Side-chain edits in a minibinder against a PIN domain nuclease

The target is a PIN domain nuclease from Verrucomicrobiae.

Target sequence: MPFLLDTCAILFIAEGTTELSPETLRQIDAAPPGQVFVSAISLGELACLQDRGRITLTKHWRTWWDELLKFTGWICLPITDQVMAEAYSLPPPIHRDPADLSLIATARLERLTLVTTDRKILDYPHVATIS

Starting binder sequence: MDIEKLEKMNAEELKKEFKKLIEKAEKEGLESAAAAGHIYKILDNQFEKIKKIKDPKKRKEKLEELRRVILRHLKMLIRAYKEEMEEKKKKKKQ

Predicted complex (target, then binder):
């Protein structure tokens, strides 16, 4: 089962915290590194959060991201025009910010299960999710 | 390192193995060492919190959760270590 991590899930796993369920963590752990994906939109979200003082990273987000991918073996997917077109063509109901729309679109196009604790995303019926 | 052997280790043994591999990665100048070092500090702090749990049953549950976290990150570091060392060999041959 291939996974796409949302921005919060990236932090939960990287920091070793337990906001994700034990079963979800077990499934991610059982997946080969090439089956766990992140999106470039999460790099942008982390950059914004660090610049605004909303998160604490041990390094500048640019270096932190590269070291994370090297450490984890996770694959970063780009934000393509196809992703953005899908993001703004999603079936209703839609009340998501652009980053959430991009993550949902990426998961749909690449047939990934989106790992998230965000109830608004979990309640969206047109993307596979796990928490 | 033998993954099957690691699966049998308790949390304290895994923490020691994680620290050993971090130190090896630091000696080799590998990029993964910094991320691993940060995680080690978090895990060490969680050990101290778990020691303070009074309910033995709850303490045991939390320690097993911590063991799985340490094992996950150690497996990540083992893979990263091997990959970065192979990259170093390729650069020396070029």

All structures and effects described here come from computation, and none was measured by experiment.

The first design makes the edit A35->F in helix 3 of the binder, where the alanine rests against target F71. It is predicted to bind much more tightly than the starting binder and becomes the reference, on which further edits are made. The phenyl ring keeps the contact with F71 and extends to target W64, E67 and L68. Elsewhere, binder H73 gains a hydrogen bond to the backbone of target A14, and binder M76 meets target W74. The ring probably covers a largely nonpolar patch that a methyl group leaves exposed.

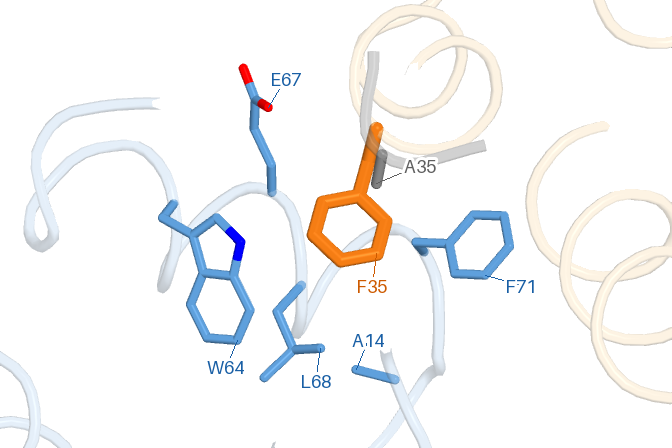
A35->F beside target W64, E67, L68 and F71, with the old side chain in gray, the new one in orange and target residues in blue. These views use one predicted model apiece and draw its polar contacts as dashes; the discussion ignores those that don't recur across predictions.

The next design combines R72->H and H73->V in binder helix 4. The arginine lies against target L25 and forms a salt bridge with D29, while the histidine touches target F71 and hydrogen-bonds to the backbone of I13 and A14. Predicted binding is greatly reduced, and the complex cannot be modelled with confidence. Histidine is shorter than arginine and usually neutral, and a valine side chain cannot hydrogen-bond, so either edit could be responsible.

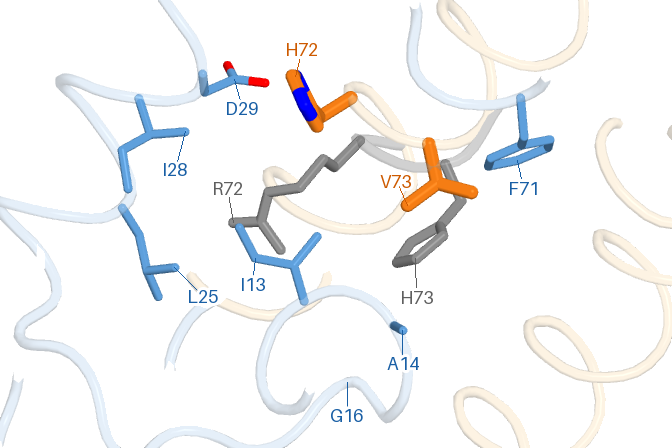
R72->H and H73->V with target I13, A14, L25, D29 and F71.

In binder helix 3, F35->G is paired with I42->L. The phenylalanine covers target W64, E67, L68 and F71, whereas the isoleucine only grazes target E15. This design ranks far lower than the reference and has no reliable binding geometry. Loss of the ring is the likelier cause, and glycine also tends to destabilize helices, although a contribution from the leucine cannot be excluded.

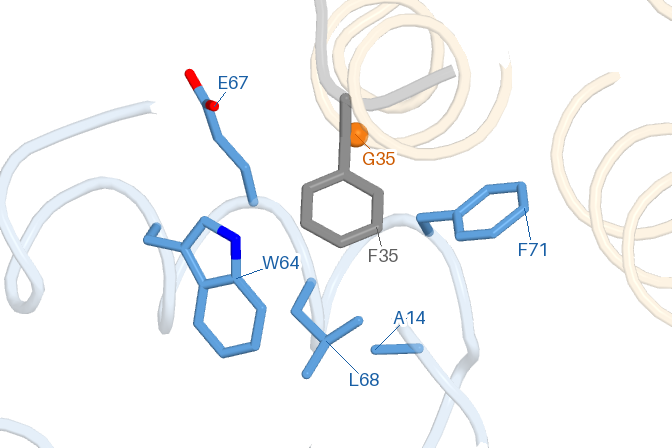
F35->G with target W64, E67, L68 and F71.

R72->Y, made alone, replaces the binder arginine that meets target L25 and D29. The edit is computed to be strongly unfavorable, and the placement of the binder becomes uncertain. Tyrosine offers ample surface for packing but no positive charge, which suggests that the site needs the salt bridge, the flexible reach of arginine, or both.

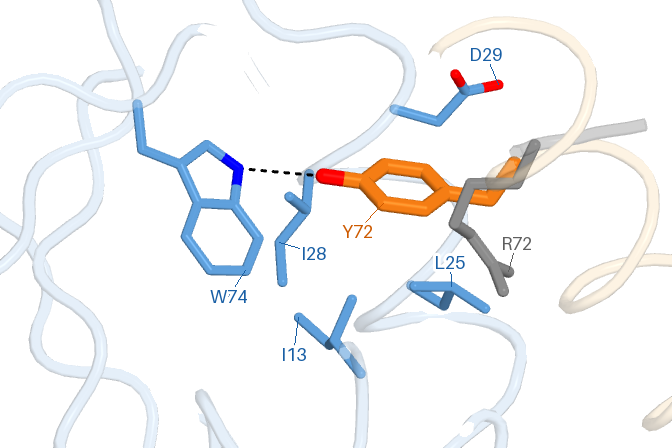
R72->Y with target I13, L25, D29 and W74.

The edit H73->Q changes the binder histidine that sits between target F71 and the backbone of I13 and A14. The design is predicted to bind more weakly and is set aside. Glutamine preserves the hydrogen bond to I13 but loses both the bond to A14 and the contact with F71. An amide thus seems to be only a partial substitute for the imidazole ring, which supplies polar atoms and a flat packing surface together.

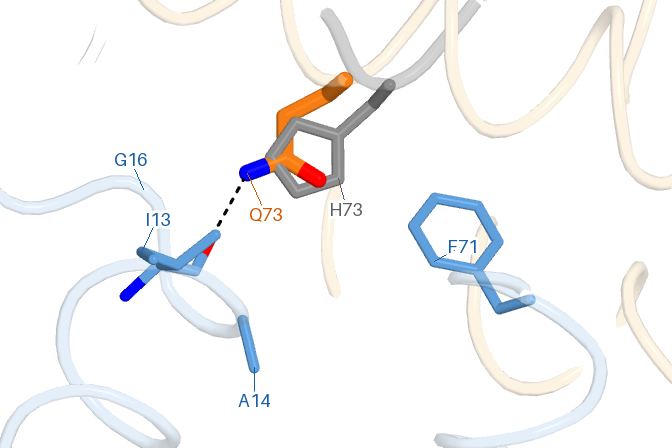
H73->Q with target I13, A14 and F71.

Further along binder helix 4, A80->E replaces an alanine that lightly touches target K70 and F71 in the reference. Predicted binding falls sharply, with no dependable model of the complex. The nearby lysine might seem to invite an acid, but the position probably lies too close to the target surface to take a longer side chain or to keep a carboxylate hydrated.

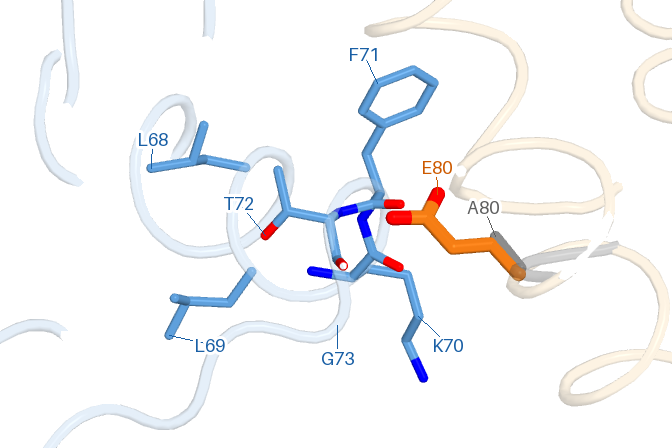
A80->E, overlaid on the reference arrangement, near target K70, F71 and T72.

E31->S, in binder helix 3, removes a glutamate that lies along target K70 and forms a salt bridge with it. Predicted binding is essentially unchanged, and the reference keeps E31. The serine makes only faint contact with the lysine. This salt bridge appears to contribute little, as is common where water competes for both charges.

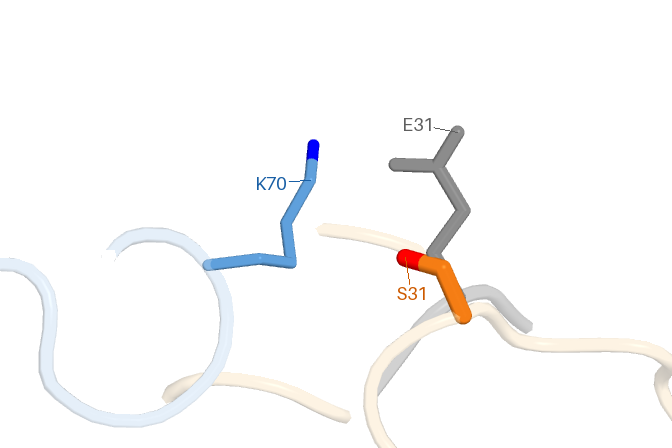
E31->S with target K70.

With M76->N, the position edited is in binder helix 4, where methionine rests on target F71, T72 and W74. The design ranks far lower. Asparagine retains only the F71 contact. Binder H73 also loses its hydrogen bonds to the target backbone, and binder S32 leaves target F71, while binder R72 gains packing and a backbone hydrogen bond at target I13. A short polar side chain probably fills this aromatic site poorly and lets the neighboring contacts shift.

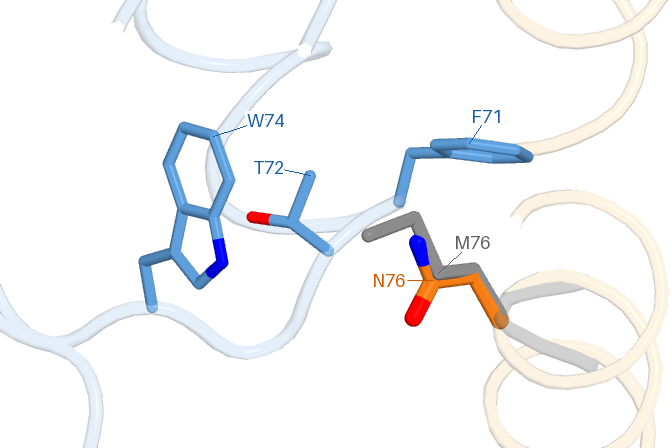
M76->N with target F71, T72 and W74.

Another design joins F35->G to M76->Y, changing the binder residues that cover target W64, E67, L68 and F71 on one side and F71, T72 and W74 on the other. It is predicted to bind much more weakly. Glycine just brushes E67, and tyrosine meets F71 and T72 but misses W74. Hydrogen bonds from binder H73 and R79 to the backbone of target A14 and K70, respectively, also disappear. The missing ring at position 35 could explain the result, so this pairing says little about tyrosine itself.

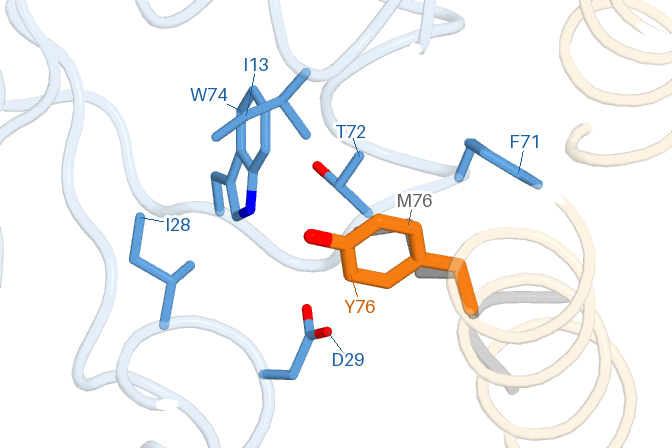
M76->Y with target I13, F71, T72 and W74.

A34->S is then combined with M76->F. The alanine, in binder helix 3, has only marginal contact with target K59 and E67, and the methionine lies on target F71, T72 and W74. Predicted binding is improved, and this design becomes the reference with both edits. Serine hydrogen-bonds to target K59, while phenylalanine keeps the methionine's partners and adds target I13. Both the new polar contact and the broader nonpolar packing are plausible gains, and their shares cannot be separated.

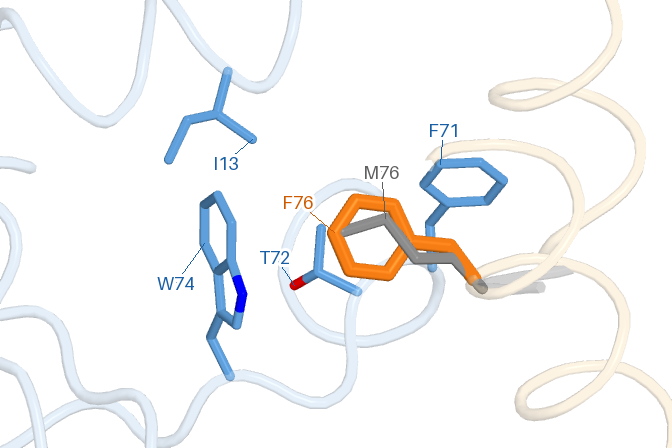
M76->F with target I13, F71, T72 and W74.

The following design carries I42->H and R79->L. Binder I42 is scarcely in contact with target E15, whereas R79, in helix 4, touches target P33 and hydrogen-bonds to the backbone of K70, F71 and T72. The pair is computed to be highly unfavorable. Histidine gains a hydrogen bond to the E15 backbone, but leucine finds no lasting partner. Arginine is well suited to the free carbonyl groups at the end of a target helix, and losing that interaction probably outweighs any gain at position 42.

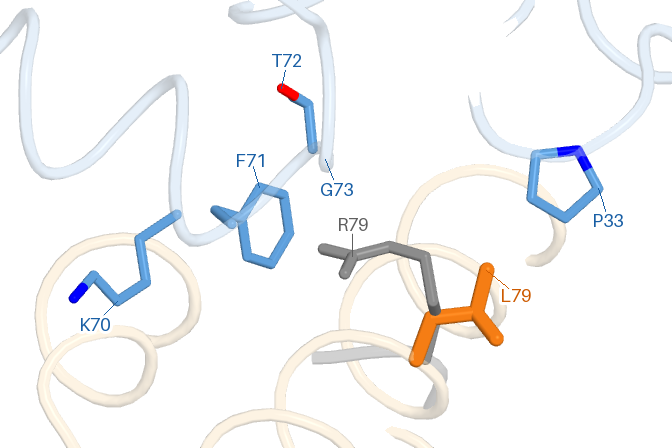
R79->L with target P33, K70, F71 and T72.

E31->M and H73->F together replace the binder's salt bridge partner for target K70 and the histidine that contacts target I13, A14 and F71. The design ranks far below the reference and yields no trustworthy complex. Since serine is tolerated at position 31, suspicion falls mainly on position 73, although neither edit is tested alone. Phenylalanine supplies a ring but cannot hydrogen-bond to the target backbone.

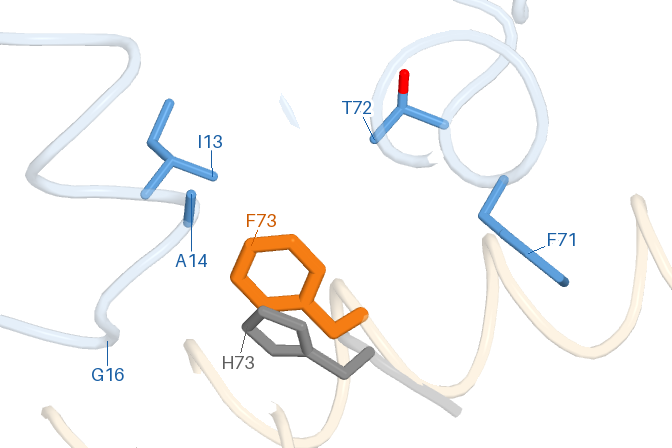
H73->F with target I13, A14 and F71.

The edits I39->F and R79->H alter a helix 3 isoleucine that skims target A14 and the binder arginine that engages target P33 and the backbone from K70 to T72. Predicted binding is reduced. Phenylalanine only grazes target A14 and E15, and histidine keeps the P33 contact without the hydrogen bonds. As with leucine, the shorter side chain at position 79 probably cannot do the work of arginine, though the other edit may contribute.

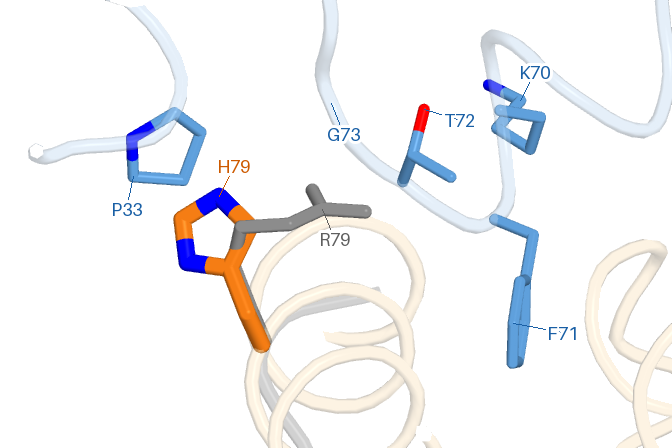
R79->H with target P33, K70, F71 and T72.

F76->Y adds a hydroxyl group to the binder ring that sits among target I13, F71, T72 and W74. The design ranks about level with the reference, which retains phenylalanine. Tyrosine packs against F71, T72 and W74 and hydrogen-bonds to W74, but gives up I13, and these changes may offset each other. Its acceptance here also points to glycine as the main liability in the earlier pairing of F35->G with M76->Y.

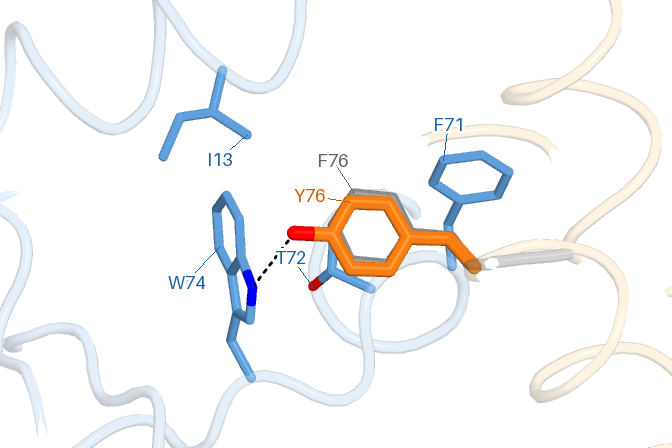
F76->Y with target I13, F71, T72 and W74.

In binder helix 3, H38->D replaces a histidine that leans on T58 in a target loop. The design is predicted to bind more tightly and becomes the reference. Aspartate stays against T58, hydrogen-bonds to it, and forms a salt bridge with target K59. A short acid appears to match this neighboring hydroxyl and amine better than histidine does.

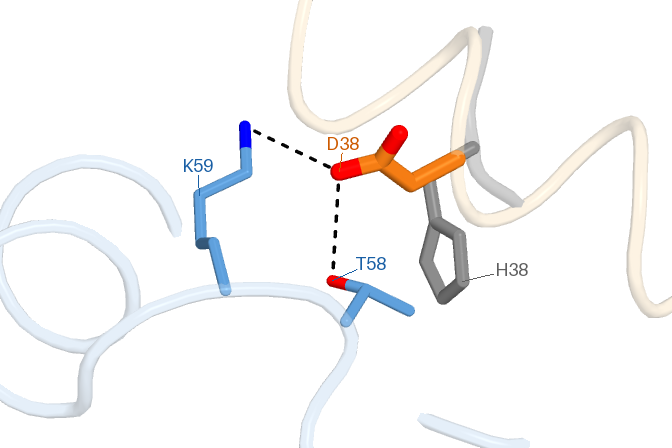
H38->D with target T58 and K59.

F35->M is made together with R72->N, changing the binder ring on target W64, E67, L68 and F71 and the arginine on target L25 and D29. The computed effect is strongly unfavorable. Methionine reaches the same residues as phenylalanine, but asparagine hardly touches D29. New contacts do not compensate: binder S34 hydrogen-bonds to target E67, binder I39 meets target F71, and binder K75 forms a salt bridge with target D29. Loss of R72 is a likely cause, in line with R72->Y, although methionine may also pack less well than a ring.

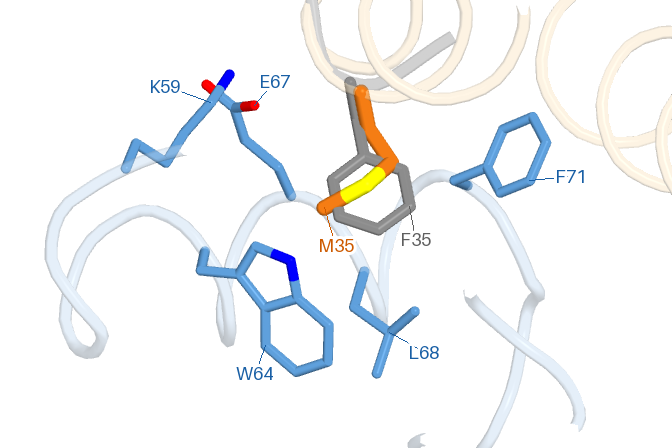
F35->M with target W64, E67, L68 and F71.

The combination of F35->Y and F76->V edits both binder rings that flank target F71, one extending toward W64 and L68 and the other toward I13 and W74. Predicted binding is much weaker, and no confident arrangement is found. Valine is probably too short to fill the site at position 76, and the tyrosine hydroxyl may lack a partner at position 35. The pairing does not show which matters more.

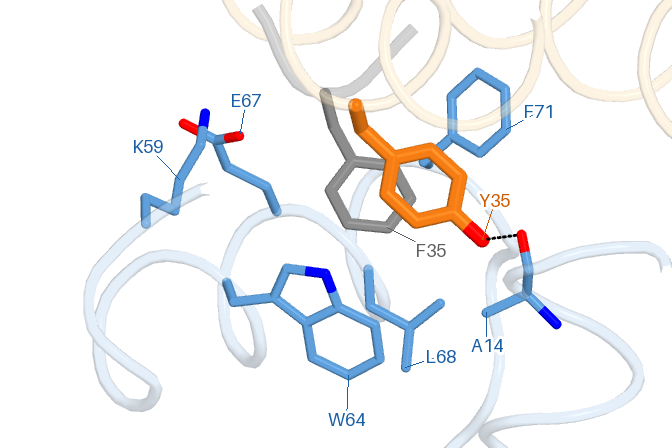
F35->Y with target W64, E67, L68 and F71.

The best design overall carries A34->S, A35->F, H38->D and M76->F. It ranks far higher than the starting binder, and its interface is predicted with confidence.

Final binder sequence: MDIEKLEKMNAEELKKEFKKLIEKAEKEGLESASFAGDIYKILDNQFEKIKKIKDPKKRKEKLEELRRVILRHLKFLIRAYKEEMEEKKKKKKQ

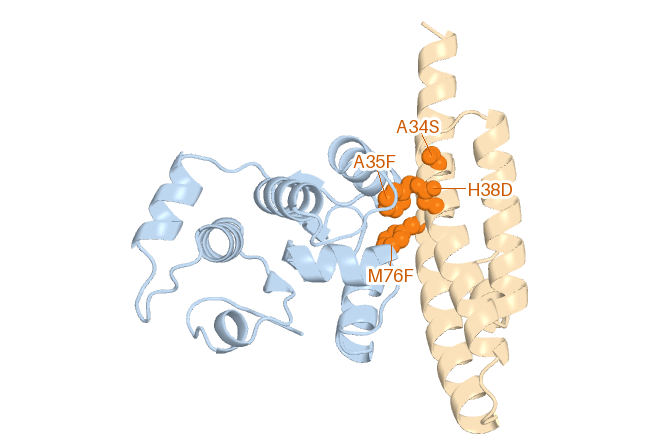
The final complex, with the target in pale blue, the binder in pale orange and the side chains that differ from the start as orange spheres.

For this target, the predictions favor a binder that encloses F71 with helices 3 and 4. Binder position 35 is best served by phenylalanine, which also covers target W64 and L68 and gives the largest predicted gain. Position 76 needs a large, mostly nonpolar side chain against target T72 and W74, with phenylalanine and tyrosine ranking alike.

Around this core, the predictions favor specific polar residues on the binder: arginine at 72 for target D29, histidine at 73 for the backbone of I13 and A14, arginine at 79 for the backbone from K70 to T72, and aspartate at 38 for T58 and K59. Serine at 34 also meets K59, though its separate value is unknown, and the charge at 31 appears dispensable. The changes to avoid, on these predictions, are removing the ring at 35, placing a short side chain at 76, replacing R72, H73 or R79, and putting glutamate in place of the small alanine at 80.